Researcher: This site on a DUF370 domain-containing protein from Fictibacillus mixes greasy side chains, charged groups and a strand with backbone available for hydrogen bonding. How does a 71-residue minibinder suit all three?

The target sequence is: MLLHIGEDAVIQQKEIIAILDYQAMEDSDCLPAFLQKHKAEKSLVQLSELHPKSLIITKKHVYISPLSSMTLKKRAEERVDFAHSWYLK

The starting binder is: HSKRKVIEGADPEADFPTFLEKEEDGNLILRMRDKGSKEPPEEVIIIPKGTPAKFIWINGMTEKQIEEVIN

Backbone model:
Amino acid sequence: MLLHIGEDAVIQQKEIIAILDYQAMEDSDCLPAFLQKHKAEKSLVQLSELHPKSLIITKKHVYISPLSSMTLKKRAEERVDFAHSWYLK
Amino acid sequence: HSKRKVIEGADPEADFPTFLEKEEDGNLILRMRDKGSKEPPEEVIIIPKGTPAKFIWINGMTEKQIEEVIN
Repeated sequence: MLLHIGEDAVIQQKEIIAILDYQAMEDSDCLPAFLQKHKAEKSLVQLSELHPKSLIITKKHVYISPLSSMTLKKRAEERVDFAHSWYLK
Repeated sequence: HSKRKVIEGADPEADFPTFLEKEEDGNLILRMRDKGSKEPPEEVIIIPKGTPAKFIWINGMTEKQIEEVIN
């Protein structure tokens, strides 16, 4: 159960804690503080600096992905498993 | 303690039990715990009141569960 999250990066879906829309939070104060914390802990993986669209939180790392949250949802749905919460429509 | 609304994710395939909490002041807190751990759930991210946050997916939670906490 591998998920392509952009820039040739691949992670296991079961390791993901949450996926958030990056652009919705872009103007907030909380996102910079959260990212700086993970950058200081060396757990931030920035896959795109120019067009960040998704924040993917795993136990070990936080990924900033250029792929939209909708694109990531669609890629996971290509395996068609309606037992998983985010596959349900 | 302040009054809060807490939903625990229940997906049996999830490696990380998740907890989404809305505090009395309107802040949202996502927490997680290693499956089987006896330690308190760890804070993942805090979303302050008024932040236009959009959780697309939370491990072990349905869209309905997420909406119940946020709304």

Modeller: Every structure and binding outcome here is computed, with nothing measured in an assay. The binder starts with its fifth strand paired against the target's Ile19, and salt bridges to the target's Lys59 and Lys73.

Researcher: In T51V, the binder's loop residue Thr51 only grazes the target's Ser28 and Cys30. How would you classify the edit?

Modeller: As affinity-enhancing in the prediction, so it becomes the current lead. Val51 packs on the target's Ala24, and the pose shifts, bringing binder Ile45 against target Leu20, Met25 and Ile57 while some loop contacts are lost. Replacing a hydroxyl with a methyl probably suits this nonpolar patch.

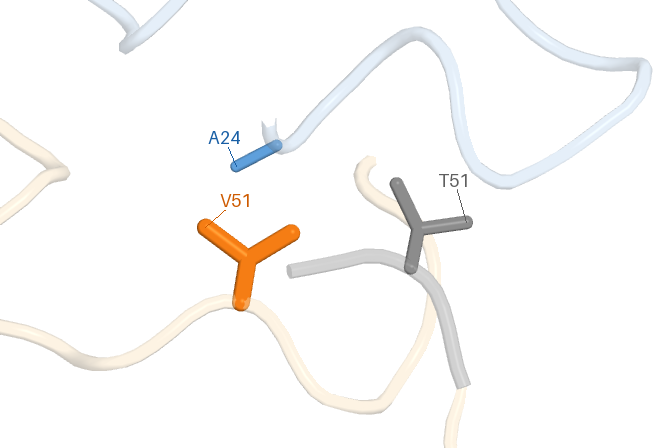
T51V near target Ala24, with the old binder laid onto the new pose, the old side chain gray, the new one orange and target residues blue. The close-ups each come from a single predicted structure, whose polar contacts are dashed; the text follows the consensus of the predictions, so the two can differ.

Researcher: Does V44M/F55S/I58M strengthen the hold? Strand residue Val44 rests on target Ile17 and Ile57, while strand residue Ile58 makes little contact. Loop residue Phe55 touches target Asp21 and Met70, with a backbone hydrogen bond to Asp21.

Modeller: No, predicted binding gets weaker. Met44 and Ser55 keep only glancing contacts, the backbone bond is gone, and Met58 stays peripheral. Lost packing may be responsible, but no single edit can be blamed.

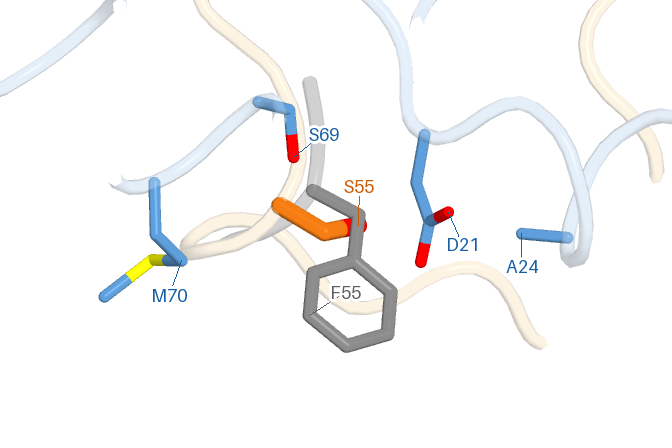
F55S with target Asp21, Ala24, Ser69 and Met70.

Researcher: Would I regret ordering P48A? This loop proline lies against target Met25 and Ser28.

Modeller: Not really; modelled binding is unchanged, and the lead stays. Ala48 keeps Ser28, while binder Ile47 picks up Met25, perhaps compensating.

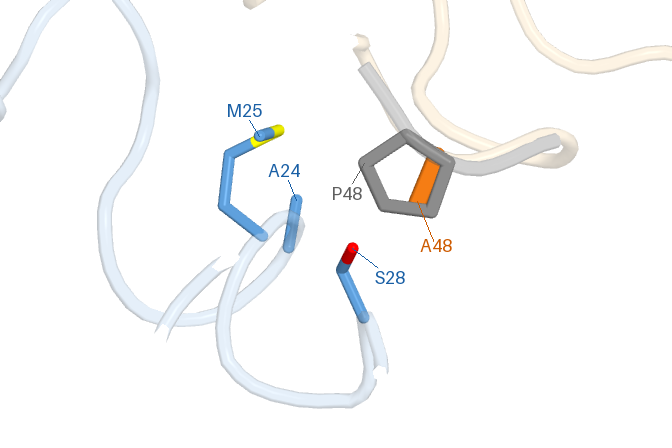
P48A with target Ala24, Met25 and Ser28.

Researcher: What does M32R/F55D/I58V do to affinity? Strand residue Met32 contacts target Ile17, Phe55 has Asp21 and Met70, and Ile58 skims target Ile17 and Ala18.

Modeller: Nothing meaningful in the prediction, so none is kept. Arg32 still reaches Ile17, plausibly through its hydrocarbon stem, and Val58 remains marginal. Asp55 retains the backbone bond despite facing Asp21's like charge.

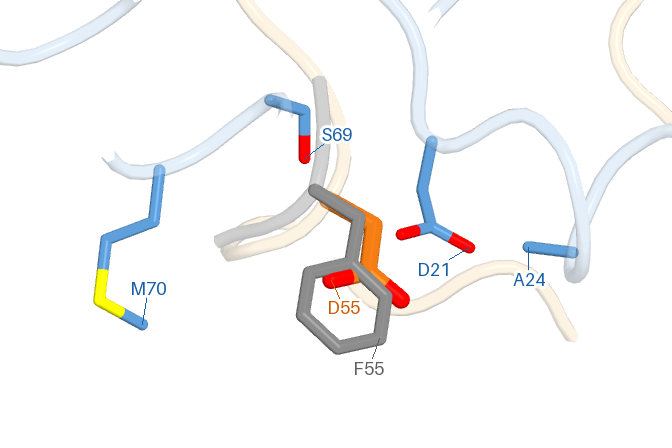
F55D with target Asp21, Ala24, Ser69 and Met70.

Researcher: How does E63Y compare with the current lead? Glu63, in the binder's helix, forms the salt bridge to target Lys73.

Modeller: It matches the lead closely in predicted affinity. Tyr63 gives up the bridge and just brushes target Tyr87, suggesting that the charge pair contributes little.

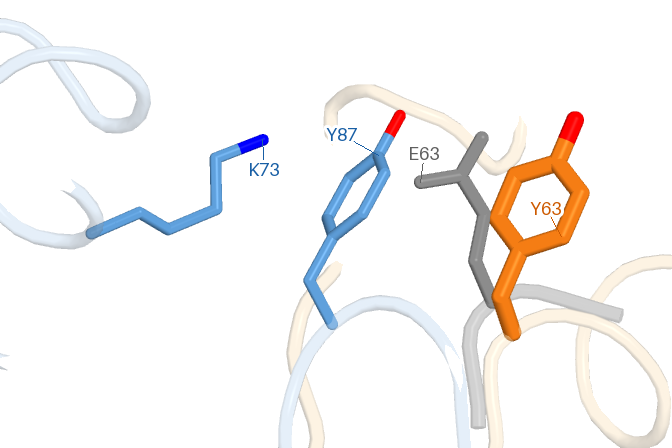
E63Y with target Lys73 and Tyr87.

Researcher: How would you class D11N, at a loop position with no lasting target contact?

Modeller: As computationally neutral, and it is set aside. Asn11 makes no lasting contact either. Binder Met32 loses target Ile17, apparently without cost.

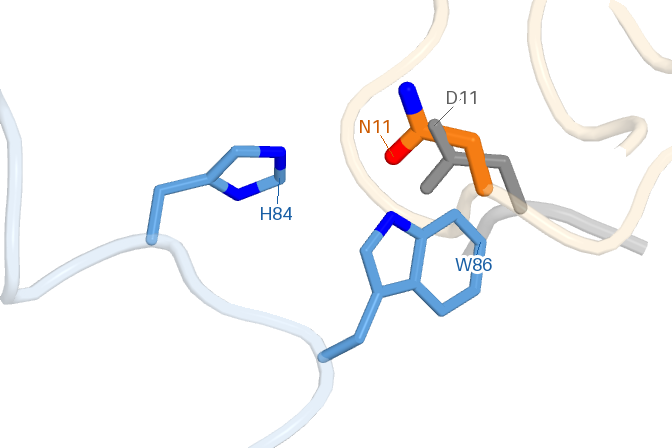
D11N with target His84 and Trp86.

Researcher: Does K54E tighten binding? Loop residue Lys54 lies at the fringe of target Met70 and Lys73.

Modeller: No, predicted binding stays roughly where it was. A negative charge might seem to suit Lys73, but Glu54 remains at the fringe and forms no salt bridge.

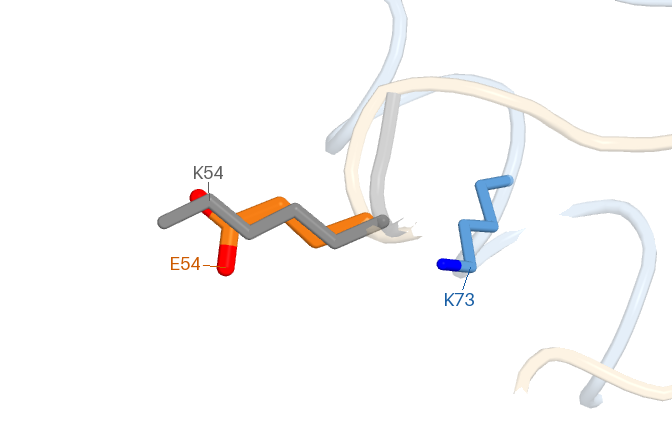
K54E with target Lys73.

Researcher: Is F55L an order I'd regret, given the ring's contacts with target Asp21 and Met70?

Modeller: Not really; expected binding is unchanged. Leu55 preserves both contacts and the backbone bond, so an aromatic ring seems unnecessary.

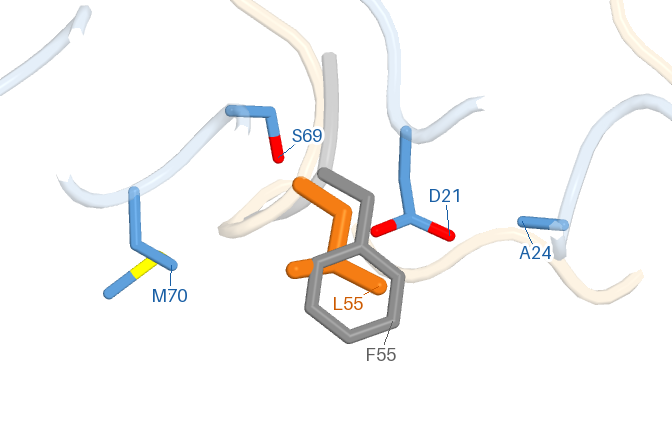
F55L with target Asp21, Ala24, Ser69 and Met70.

Researcher: What does D15G/L30Q/I56K do to affinity? Loop residue Asp15 grazes target Lys14. In the strands, Leu30 grazes target Ile17 and Ala18, and Ile56 sits against target Leu20.

Modeller: It lowers predicted affinity sharply, and the variant is dropped. The model cannot place the binder reliably, so there are no new contacts to read. Putting charge beside Leu20 could be costly, as could disturbing the binder's fold, but the edits are not separated.

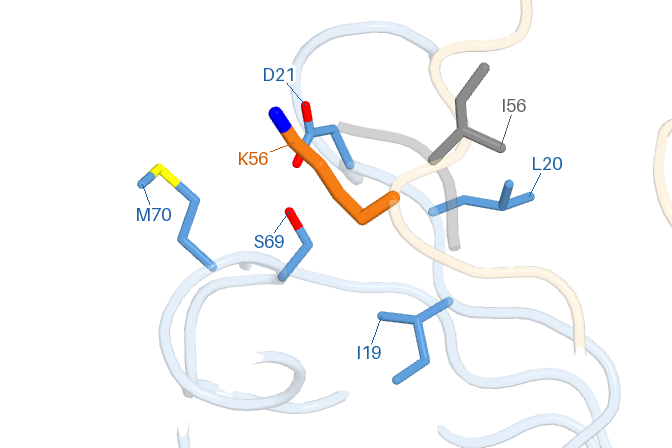
I56K with target Ile19, Leu20, Asp21, Ser69 and Met70.

Researcher: How does F55Y compare with the lead? It adds a hydroxyl to the ring touching target Asp21 and Met70.

Modeller: The two are closely matched in the prediction. Tyr55 keeps the same contacts, and its hydroxyl finds no evident partner.

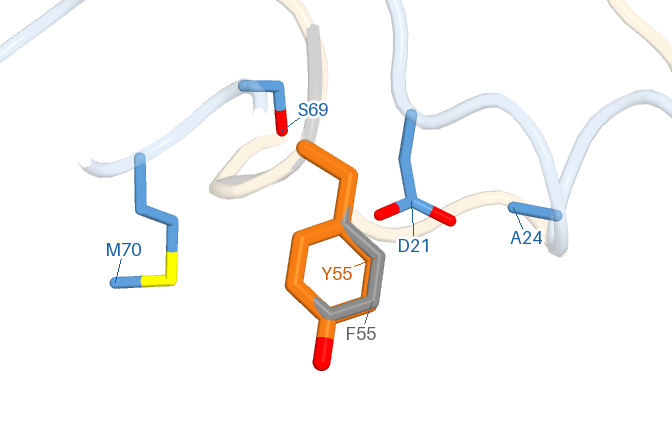
F55Y with target Asp21, Ala24, Ser69 and Met70.

Researcher: Where would you put E63I, which replaces the acid paired with target Lys73?

Modeller: Among the predicted neutral edits. Ile63 has no persistent target contact. As with tyrosine, the bridge looks dispensable, perhaps because water competes for both charges.

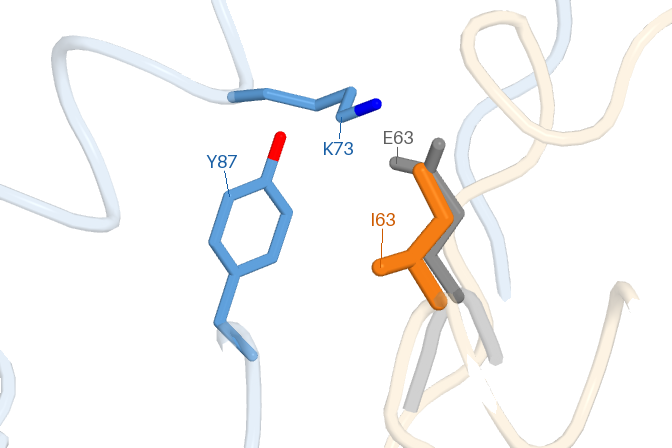
E63I with target Lys73 and Tyr87.

Researcher: Does D11N/P48A/F55D strengthen the hold? The lead still carries only T51V, with Asp11 making no steady contact, Pro48 on target Met25 and Ser28, and Phe55 on target Asp21 and Met70.

Modeller: Yes, it strengthens predicted binding, and all three edits enter the current lead. Asn11 stays free and Ala48 keeps Ser28. Asp55 holds the backbone bond and touches target Ala24, despite the nearby like charge. Binder Asp15 also gains a backbone bond to target Lys14. Each edit has appeared in a neutral variant, so the benefit may depend on their combination.

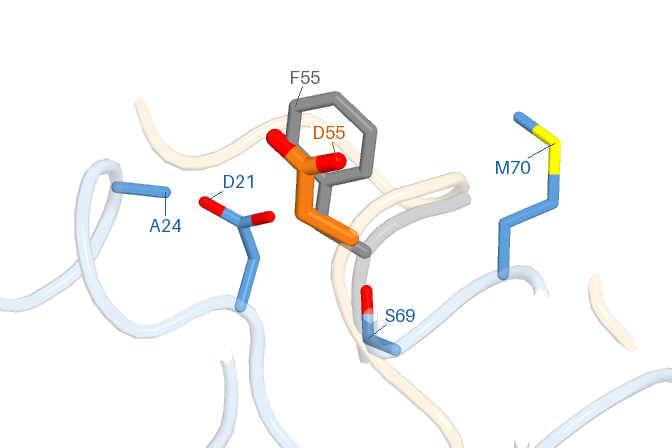
F55D with target Asp21, Ala24, Ser69 and Met70.

Researcher: Would I regret G60M? Gly60, in the loop after the fifth strand, has no stable target contact.

Modeller: Probably; modelled binding gets much worse. Met60 finds no partner, while binder Asp15 loses target Lys14 and Asp55 loses target Ala24. Glycine may allow a backbone bend or close fit that a side chain disrupts.

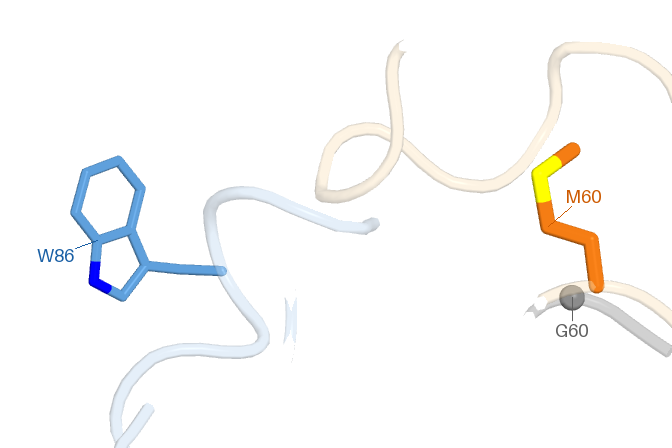
G60M with target Trp86.

Researcher: What does A10F/M32F/A48G do to affinity? Loop residue Ala10 has no regular partner, Met32 lies on target Ile17 and Lys59, and Ala48 meets target Ser28.

Modeller: Predicted affinity holds steady, so the lead stands. Phe10 remains unengaged, Phe32 keeps both partners, and Gly48 skims target Cys30. Binder Ile47 gains a hydrogen bond with Ser28, possibly offsetting the loss of the Asp15 bond to target Lys14.

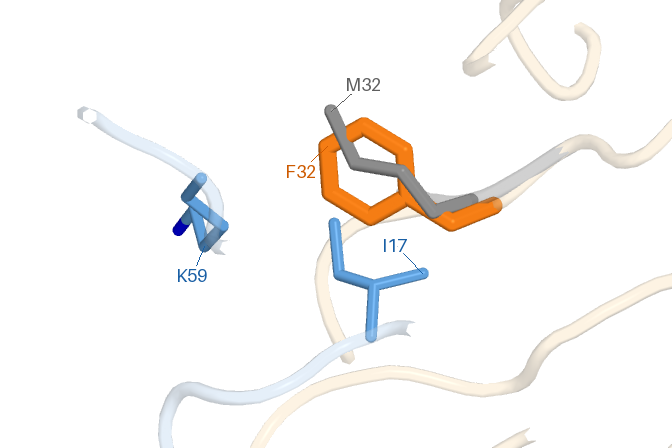
M32F with target Ile17 and Lys59.

Researcher: How does G60H, at that same contact-free glycine, compare with the lead?

Modeller: It falls short in the prediction. His60 gains no steady contact, and the Lys14 and Ala24 contacts disappear as with methionine. Two unlike side chains both doing harm suggests a need for glycine itself, though the contacts alone don't explain why.

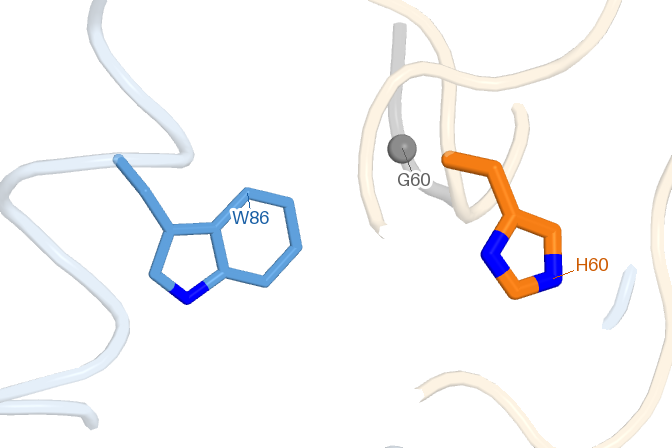
G60H with target Trp86.

Researcher: How would you classify I45W/D55H/G60W? Strand residue Ile45 nestles among target Leu20, Met25, Phe34 and Ile57, Asp55 meets target Asp21 and Ala24, and Gly60 has no partner.

Modeller: As strongly affinity-reducing in the model, so it is discarded. Trp45 keeps only Phe34 and Ile57, His55 loses the backbone bond, and Trp60 gains nothing. Tryptophan may be too bulky at 45, but losing Gly60 could explain much of the drop.

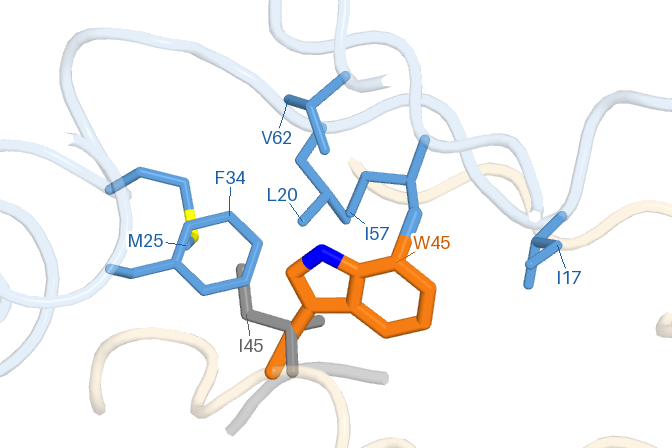
I45W with target Ile17, Leu20, Met25, Phe34, Ile57 and Val62.

Researcher: Does I46E strengthen binding? Strand residue Ile46 leans on target Cys30.

Modeller: No, computed binding stays about level, and the edit is not kept. Glu46 only brushes target Met25 and Cys30, so the original packing seems to matter little.

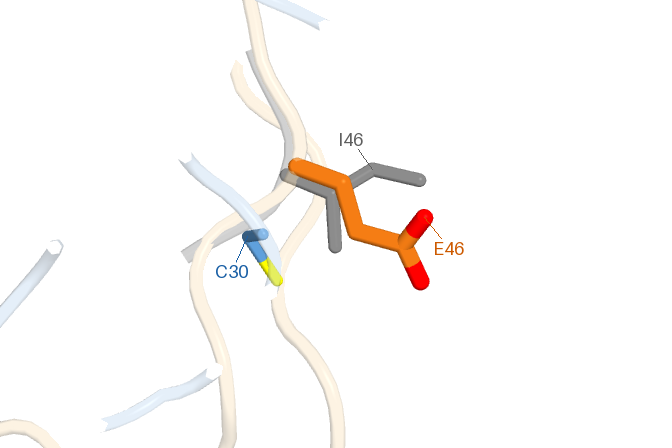
I46E with target Cys30.

Researcher: Which design comes out best, and what does this target want?

Modeller: The best is D11N/P48A/T51V/F55D, predicted to bind far better than the start, with a confidently modelled interface.

Its sequence is: HSKRKVIEGANPEADFPTFLEKEEDGNLILRMRDKGSKEPPEEVIIIAKGVPAKDIWINGMTEKQIEEVIN

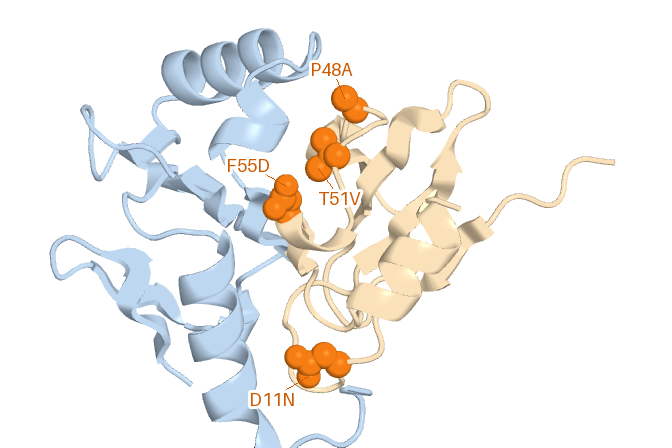
The final complex, with the target pale blue, the binder pale orange and side chains that differ from the start as orange spheres.

Modeller: The predictions favor backbone pairing flanked by hydrophobic packing. Binder residues Asp15, Asp55, Trp57 and Asn59 bond to the backbone of target Lys14, Asp21, Ile19 and Ile17, respectively. Trp57, never varied, also packs broadly against the target.

Branched nonpolar side chains at binder positions 44, 45, 47 and 56 cover target Ile17, Leu20, Met25, Phe34 and Ile57, though none is edited alone. Phe16 and Met32 add packing on Ile17, and valine at 51 suits target Ala24.

Binder position 55 accepts several side chains in variants that keep its backbone bond, while 46, 48, 54 and 63 look permissive. Above all, the predictions favor keeping Gly60. More tentatively, they argue against great bulk at 45, charge at 56, and combinations that loosen the packing at 44 or the backbone pairing.